Antibody Fv variants against protein S100

The target, mammalian protein S100: METPLEKALTTMVTTFHKYSAREGSKLTLSRKELKELIKKELCLGEMKESSIDDLMKSLDKNSDQEIDFKEYSVFLSTLCMAYNDFFLEDSQ

The starting antibody Fv: VH: QVQLVQSGAEVKKPGASVKVSCKAFGYSFILYEIHWVRQAPGQGLEWVGWIFPFLGFIRYAQKFQGRVTMTRDTSISTAYMELSRLRSDDTAVYYCARGGESNGRAGESWGQGTMVTVSS VL: DIQMTQSPSSVSASVGDRVTIACQASQYISNKLNWYQQRPGKAPQLLIYAASNLHSGVPSRFSGSGSGTDFTLTINSLQPEDFATYYCQQTYYARFTFGGGTKLEIK

Computed backbone of the complex, before any changes:
Amino acid sequence: METPLEKALTTMVTTFHKYSAREGSKLTLSRKELKELIKKELCLGEMKESSIDDLMKSLDKNSDQEIDFKEYSVFLSTLCMAYNDFFLEDSQ
Amino acid sequence: QVQLVQSGAEVKKPGASVKVSCKAFGYSFILYEIHWVRQAPGQGLEWVGWIFPFLGFIRYAQKFQGRVTMTRDTSISTAYMELSRLRSDDTAVYYCARGGESNGRAGESWGQGTMVTVSS
Amino acid sequence: DIQMTQSPSSVSASVGDRVTIACQASQYISNKLNWYQQRPGKAPQLLIYAASNLHSGVPSRFSGSGSGTDFTLTINSLQPEDFATYYCQQTYYARFTFGGGTKLEIK
Repeated sequence: METPLEKALTTMVTTFHKYSAREGSKLTLSRKELKELIKKELCLGEMKESSIDDLMKSLDKNSDQEIDFKEYSVFLSTLCMAYNDFFLEDSQ
Repeated sequence: QVQLVQSGAEVKKPGASVKVSCKAFGYSFILYEIHWVRQAPGQGLEWVGWIFPFLGFIRYAQKFQGRVTMTRDTSISTAYMELSRLRSDDTAVYYCARGGESNGRAGESWGQGTMVTVSS
Repeated sequence: DIQMTQSPSSVSASVGDRVTIACQASQYISNKLNWYQQRPGKAPQLLIYAASNLHSGVPSRFSGSGSGTDFTLTINSLQPEDFATYYCQQTYYARFTFGGGTKLEIK
């Protein structure tokens, strides 16, 4: 029986492959694939094109317009940390 | 390499609003918290709040809740802090600082500061 | 918001001295305590994060210790550039708080 945490991990992995398999290398996300992944899976409302450009620039360390699974994982971890900061309790 | 450049000094009358900008260079603007900290003349540091630009998450110090608004424009890597209904005790230097997870959410890089003077 | 109390509010010392500055939180904050240095007319600079970790480029004469509610910053063998104001900051709760500052002056 898969635990909720195990399901979350599986979802993160299958989400990457859902989009990376669409065009080009199946092992990486193109800029277009990353943009679609964020739009469809993160439900952040309107995102400016400049936000995607900035994100791609920060994640694509070798400037080949491709995001590998390691870079994607770092991105998700950064988002998790931002959520954690947002949900911290106030002092009593 | 990391650099935060703030807008210039402002002189305001009581009851007005001020909007201070903080433009980021040398890093991925949207993935790091921007904190705002102020310092009245001869006084200590006072935390105003933070924003996480990518998700737009914000937290304000309780003292400023209802008077402060933090925003950003990711197209120009710029964060903003607007403080409304100004009074004389809002006179201070306002700093922006970049935070990060690896250092306990500490302000690693700071802007040069923006002097806001509120006087009649 | 929690209160962060620094002591002393000022201290006079000579080059070569060892100085210890205290910071006390009104509630438990684990090790989520940072130390900053501010020279006159300048923006603050990070010295120590998570109570005891030196920020990159900070001289080893600086050290931090403590956990829970009681923290100390120690400066061994003071140098002329160390005369400044020092602030602690808690980052354990959603809303951060600074201590009142400790001014370190040349004797």

Antibody residues carry the prefix H: or L: for the heavy or light chain, and unprefixed residues belong to the target. Numbering is sequential along each chain, not an antibody scheme. Every structure and binding outcome here is a prediction, with no experimental measurement behind it.

The site is a largely helical hydrophobic surface next to an acidic C-terminal tail. In the starting model, CDR-H2 covers much of the hydrophobic part: H:F54 lies against I38, L44, M47, F75 and L79, while H:F52, H:L55 and H:F57 follow the helix from L79 to F86. CDR-H1 reaches L55 and its surroundings. D85 sits among H:E33, H:W50 and H:R105, and CDR-L3 runs along the tail from L88 to Q92. Each step is compared with the parent sequence, the best design up to that point.

Step 1 combines H:S28K with H:F57R and ranks lower. In the parent, H:S28 rests on S58 and H:F57 on A82, Y83 and F86. The variant has no reliable pose. A charge on that nonpolar patch is a plausible cost, though the two mutations cannot be separated.

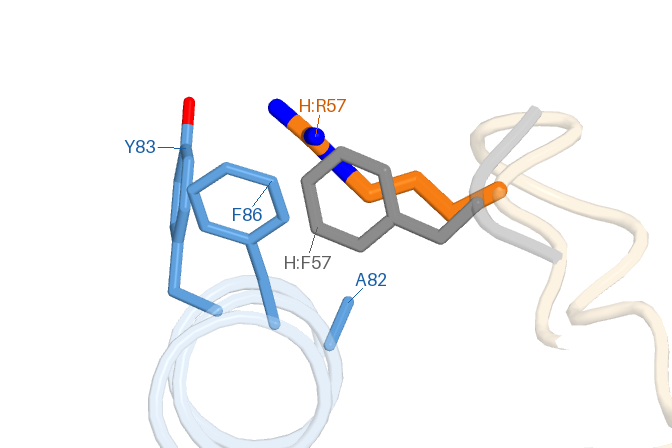
H:F57R beside A82, Y83 and F86, with the old side chain gray, the new one orange and target residues blue. Only one of the repeated predictions is pictured each time, with dashes for its possible hydrogen bonds; the discussion ignores those that don't recur across predictions.

Step 2 makes H:I30E and H:F52R, and predicted binding is weaker. The isoleucine covers L55, and the phenylalanine meets L79 and A82. Their replacements cannot be placed with confidence, but both bring charge to hydrophobic contacts, where shedding water is likely to be expensive.

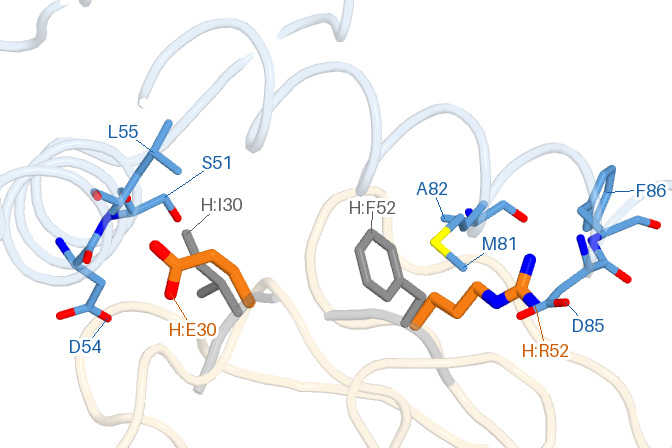
H:F52R and H:I30E laid onto the parent's pose, near L55, A82 and D85.

In step 3, H:F57Y alone is disfavored by the calculation. It adds only a hydroxyl to the ring facing A82, Y83 and F86, yet the binding mode becomes uncertain. I infer that this position has little tolerance for extra length or polarity.

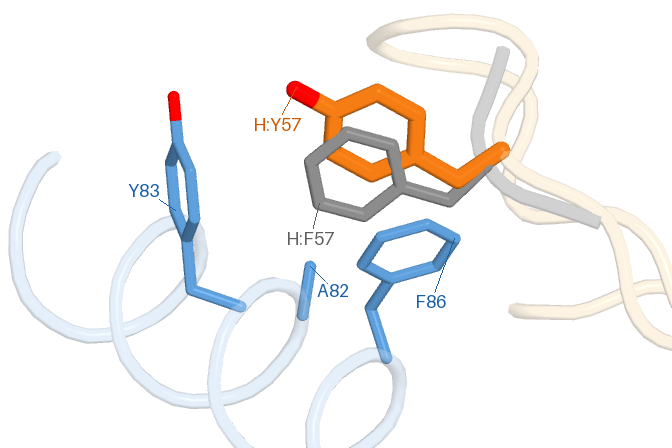
H:F57Y overlaid on the parent's pose, with A82, Y83 and F86.

Step 4, H:E33N, leaves the ranking about the same. Asparagine turns a like-charge approach to D85 into a hydrogen bond. H:R59 gains a salt bridge to D90, H:N103 meets D85 and L:Y93 meets E89, but H:R105 loses its packing and salt bridge with D85. These changes may cancel, and the mutation is not kept.

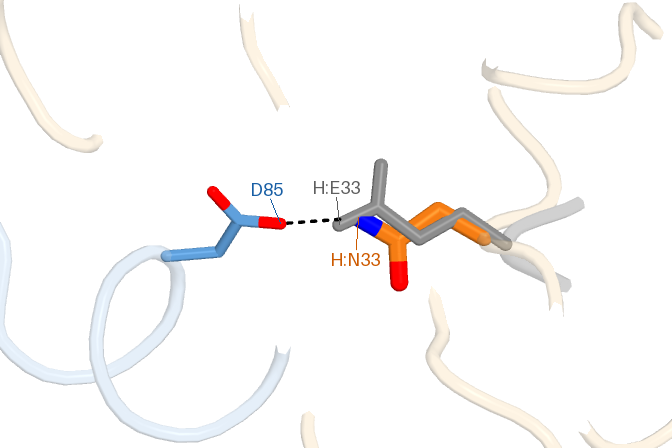
H:E33N next to D85.

Step 5 brings together H:I58L, H:R105I and L:Y93K, which are predicted to weaken binding. In the parent, H:I58 only grazes F86, H:R105 pairs with D85 and leans on L88, and L:Y93 lies over D90 and S91. With three loops altered and no dependable model, the loss cannot be assigned.

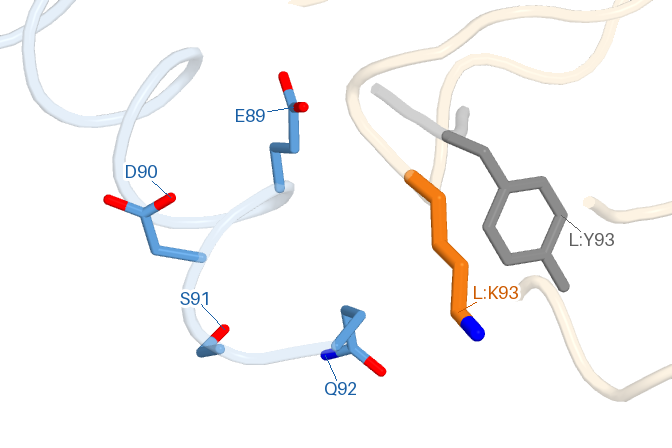
L:Y93K beside tail residues E89 to Q92.

Step 6, with H:I30R, H:I58L and L:Y93N, ranks lower. Arginine replaces a hydrophobic partner of L55, the residue skimming F86 changes shape, and a small amide replaces the ring on D90 and S91. Lost packing could be responsible, but the new contacts are unresolved.

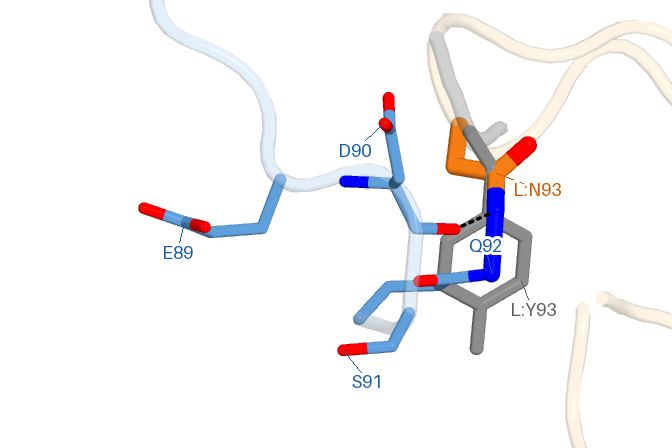
L:Y93N with E89, D90, S91 and Q92.

The calculation's verdict on step 7, H:L31F with L:R95Y, is weaker predicted binding. H:L31 fits among L55, F75 and T78, and L:R95 forms a salt bridge to D90. No convincing complex emerges. The phenyl ring may crowd its niche, or tyrosine may suit the acidic tail poorly.

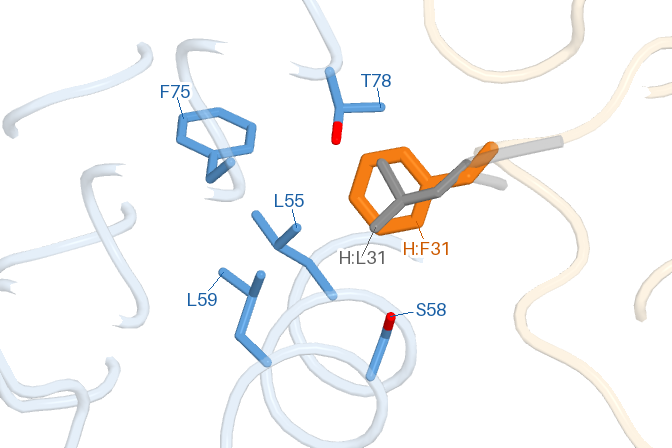
H:L31F among L55, S58, L59, F75 and T78.

Step 8 pairs H:I58T with H:R105L and is disfavored by the calculation. Threonine alters a marginal contact with F86, and leucine cannot reproduce the arginine's salt bridge to D85. That bridge disappears in step 4 at no net cost, however, so it is an incomplete explanation, and the pose is too uncertain to offer another.

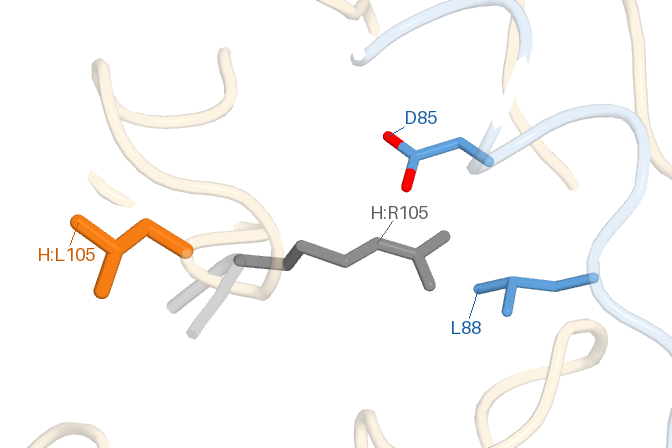
H:R105L near D85 and L88.

In step 9, H:E101T and L:Y93K leave predicted binding essentially unchanged. Threonine brushes M81, where glutamate has no steady contact, and lysine lies against Q92 instead of D90 and S91. H:R105 lets go of D85, and L:A94 of L88. Contacts around the tail seem able to rearrange cheaply, and the parent sequence stays.

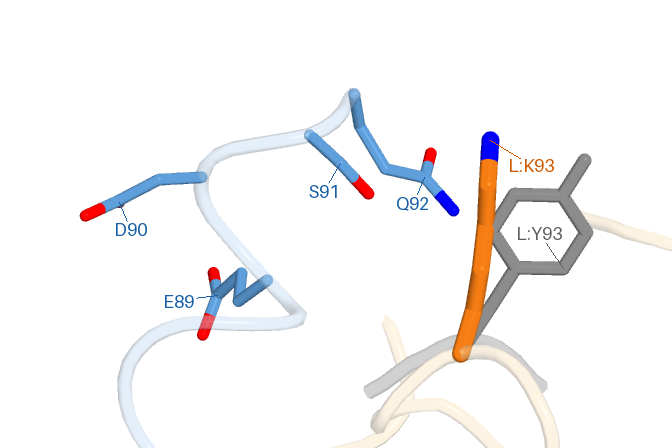
L:Y93K alongside the tail from E89 to Q92.

Step 10 tests H:R59F alone, and it ranks lower. The arginine both packs against F86 and donates a hydrogen bond to its backbone. A phenyl ring cannot supply that bond, which probably matters, although the variant gives no trustworthy geometry.

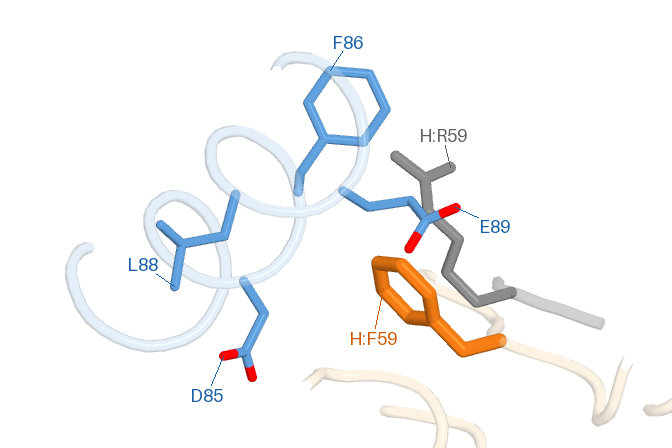
H:R59F near D85, F86, L88 and E89.

Step 11 tests H:F57L alone, and it ranks far higher, becoming the parent sequence. Leucine touches the same A82, Y83 and F86 as phenylalanine, so the partners alone do not explain the gain. Taken with the tyrosine and arginine variants, it suggests that a compact nonpolar side chain sits best against this helix face.

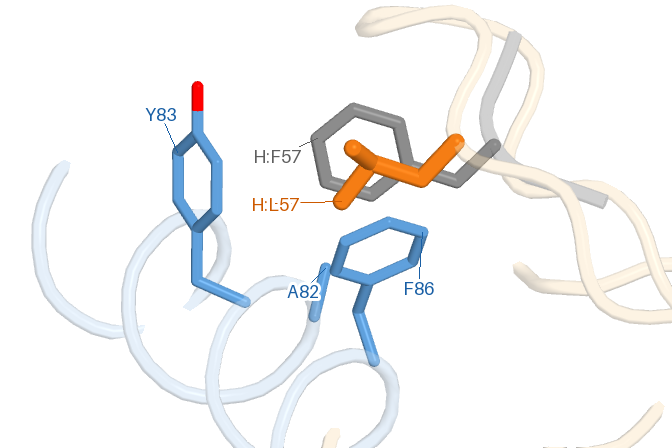
H:F57L against A82, Y83 and F86.

With H:R59N and L:A94Y in step 12, predicted binding is much weaker. In the new parent, H:R59 holds the F86 backbone, lies along F86 and E89, and pairs with D90, while L:A94 sits against D85. The variant cannot be positioned reliably. Asparagine lacks arginine's reach and charge, and tyrosine may not fit where alanine does; either could contribute.

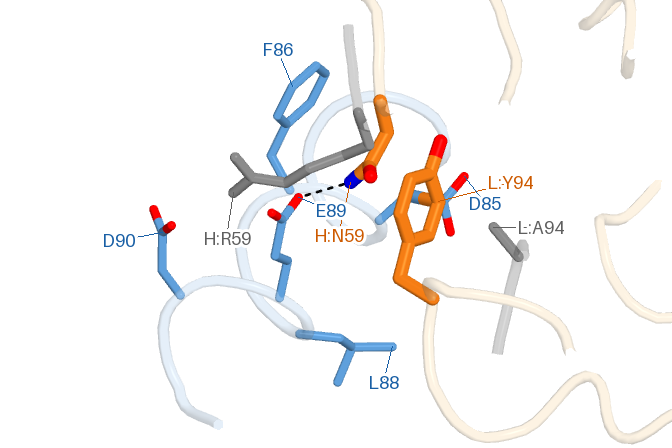
H:R59N and L:A94Y with D85, F86, L88, E89 and D90.

Step 13, H:L55M, is predicted to weaken binding. Leucine nestles against L44, L79 and Y83, whereas methionine only skims L44 and L79. Its neighbors loosen too, H:F54 losing I38 and H:L57 losing A82, although L:F96 picks up L88. The branched shape apparently seats this loop better than a flexible chain of similar size.

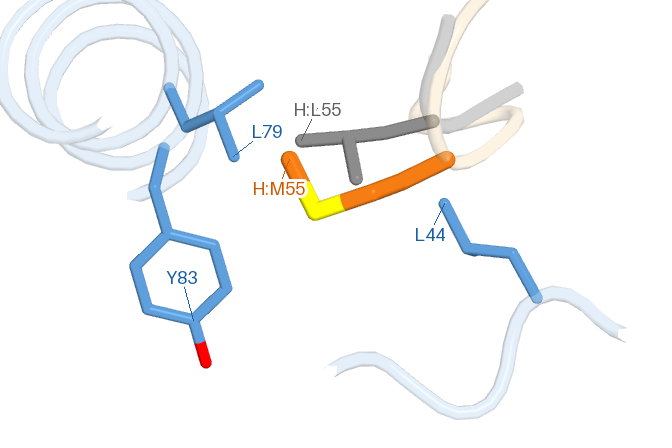
H:L55M beside L44, L79 and Y83.

Step 14 introduces H:F54L and L:R95D and ranks far lower. H:F54 fills a pocket lined by I38, L42, L44, M47, F75 and L79, and L:R95 now forms a salt bridge and a backbone hydrogen bond with E89. Without a credible pose, I can only suggest that leucine underfills the pocket, that the acidic tail repels aspartate, or both.

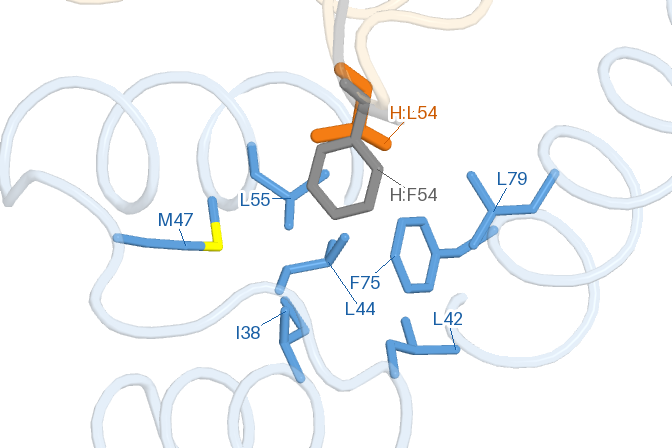
H:F54L laid onto the parent's pose, among I38, L42, L44, M47, L55, F75 and L79.

Step 15 introduces L:R95N and L:F96K, and the pair is favored by the calculation and carried forward. Asparagine trades the arginine's hold on E89 for hydrogen bonds to the side chain and backbone of S91. Lysine forms a salt bridge to D85, where phenylalanine has no consistent target contact. In addition, H:R59 bonds to the L88 backbone, L:I2 meets S91 and L:A94 meets D90. Better polar complementarity is a likely reason, but the credit belongs to the pair.

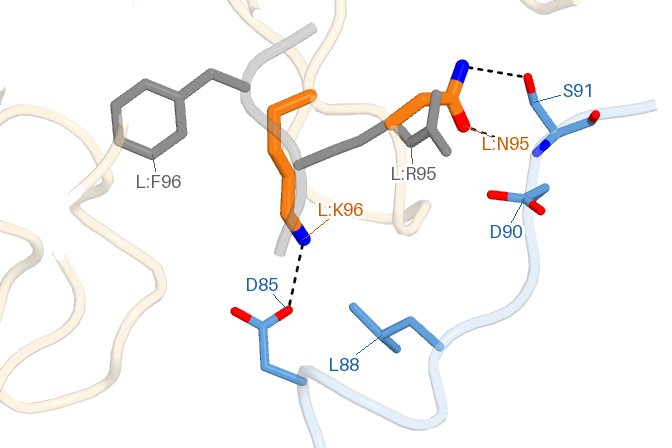
L:R95N and L:F96K with D85, L88, D90 and S91, the old binder laid onto the new pose.

In step 16, H:S28N with H:N103K ranks lower. H:N28 converts glancing contacts into packing and hydrogen bonds with S58 and the D54 backbone, and H:K103 presses more closely on D85, while L:A94 loses D90. The interface looks richer, so these contacts do not readily account for the result.

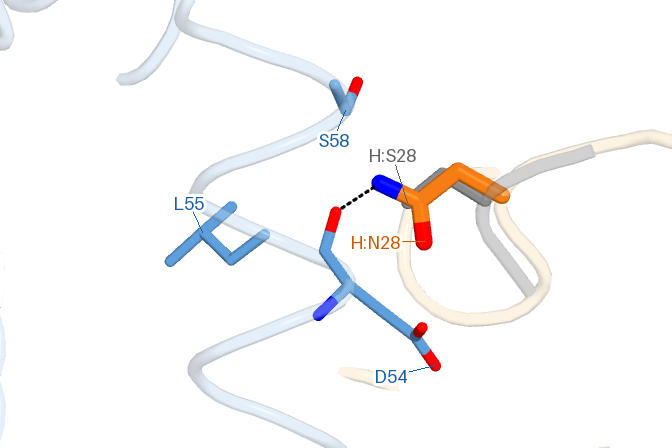
H:S28N near D54, L55 and S58.

Step 17 combines H:F29L, H:I30Q and H:I58T; predicted binding is stronger, and all three are kept. H:L29 just reaches D54, where the phenylalanine has no steady contact. H:Q30 exchanges packing on L55 for a hydrogen bond to the S51 backbone, and H:T58 remains marginal at F86. Elsewhere H:F52 gains T78, H:E33 packs against D85 and H:S75 adds a backbone hydrogen bond to S51, while L:A94 loses D90. The heavy chain may settle more comfortably, but no single mutation is isolated.

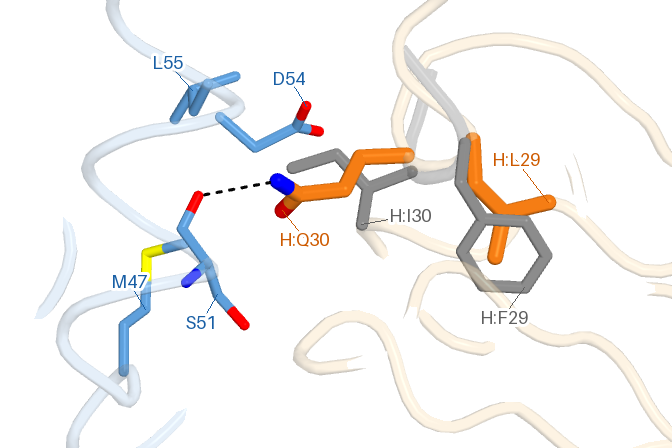
H:I30Q and H:F29L with M47, S51, D54 and L55.

The best design overall ranks far above the start and carries H:F29L, H:I30Q, H:F57L, H:I58T, L:R95N and L:F96K.

Its sequence: VH: QVQLVQSGAEVKKPGASVKVSCKAFGYSLQLYEIHWVRQAPGQGLEWVGWIFPFLGLTRYAQKFQGRVTMTRDTSISTAYMELSRLRSDDTAVYYCARGGESNGRAGESWGQGTMVTVSS VL: DIQMTQSPSSVSASVGDRVTIACQASQYISNKLNWYQQRPGKAPQLLIYAASNLHSGVPSRFSGSGSGTDFTLTINSLQPEDFATYYCQQTYYANKTFGGGTKLEIK

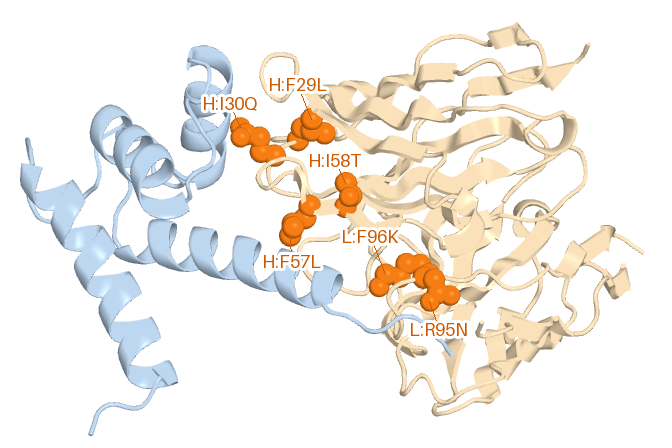
The whole final complex, with the target pale blue, the binder pale orange and side chains that differ from the start as orange spheres.

For this target, the predictions favor a closely fitted hydrophobic center. H:F54 occupies the pocket around M47, F75 and L79, H:F52 covers T78, L79 and A82, and H:L31 meets L55, F75 and T78, although those three are varied only in combination. The cleanest evidence is for leucine at H:55 and H:57, where methionine at the former and aromatic rings at the latter rank lower.

Around that center, they favor polar side chains with specific partners: arginine at H:59 for D90 and the backbone of F86 and L88, and the pairing of L:K96 at D85 with L:N95 at S91. The best model also keeps a small L:A94 against the tail and places a neutral glutamine at H:30 toward S51. They argue against bringing charge onto the hydrophobic face, replacing H:R59, or assuming that more contacts at the rim will mean stronger predicted binding.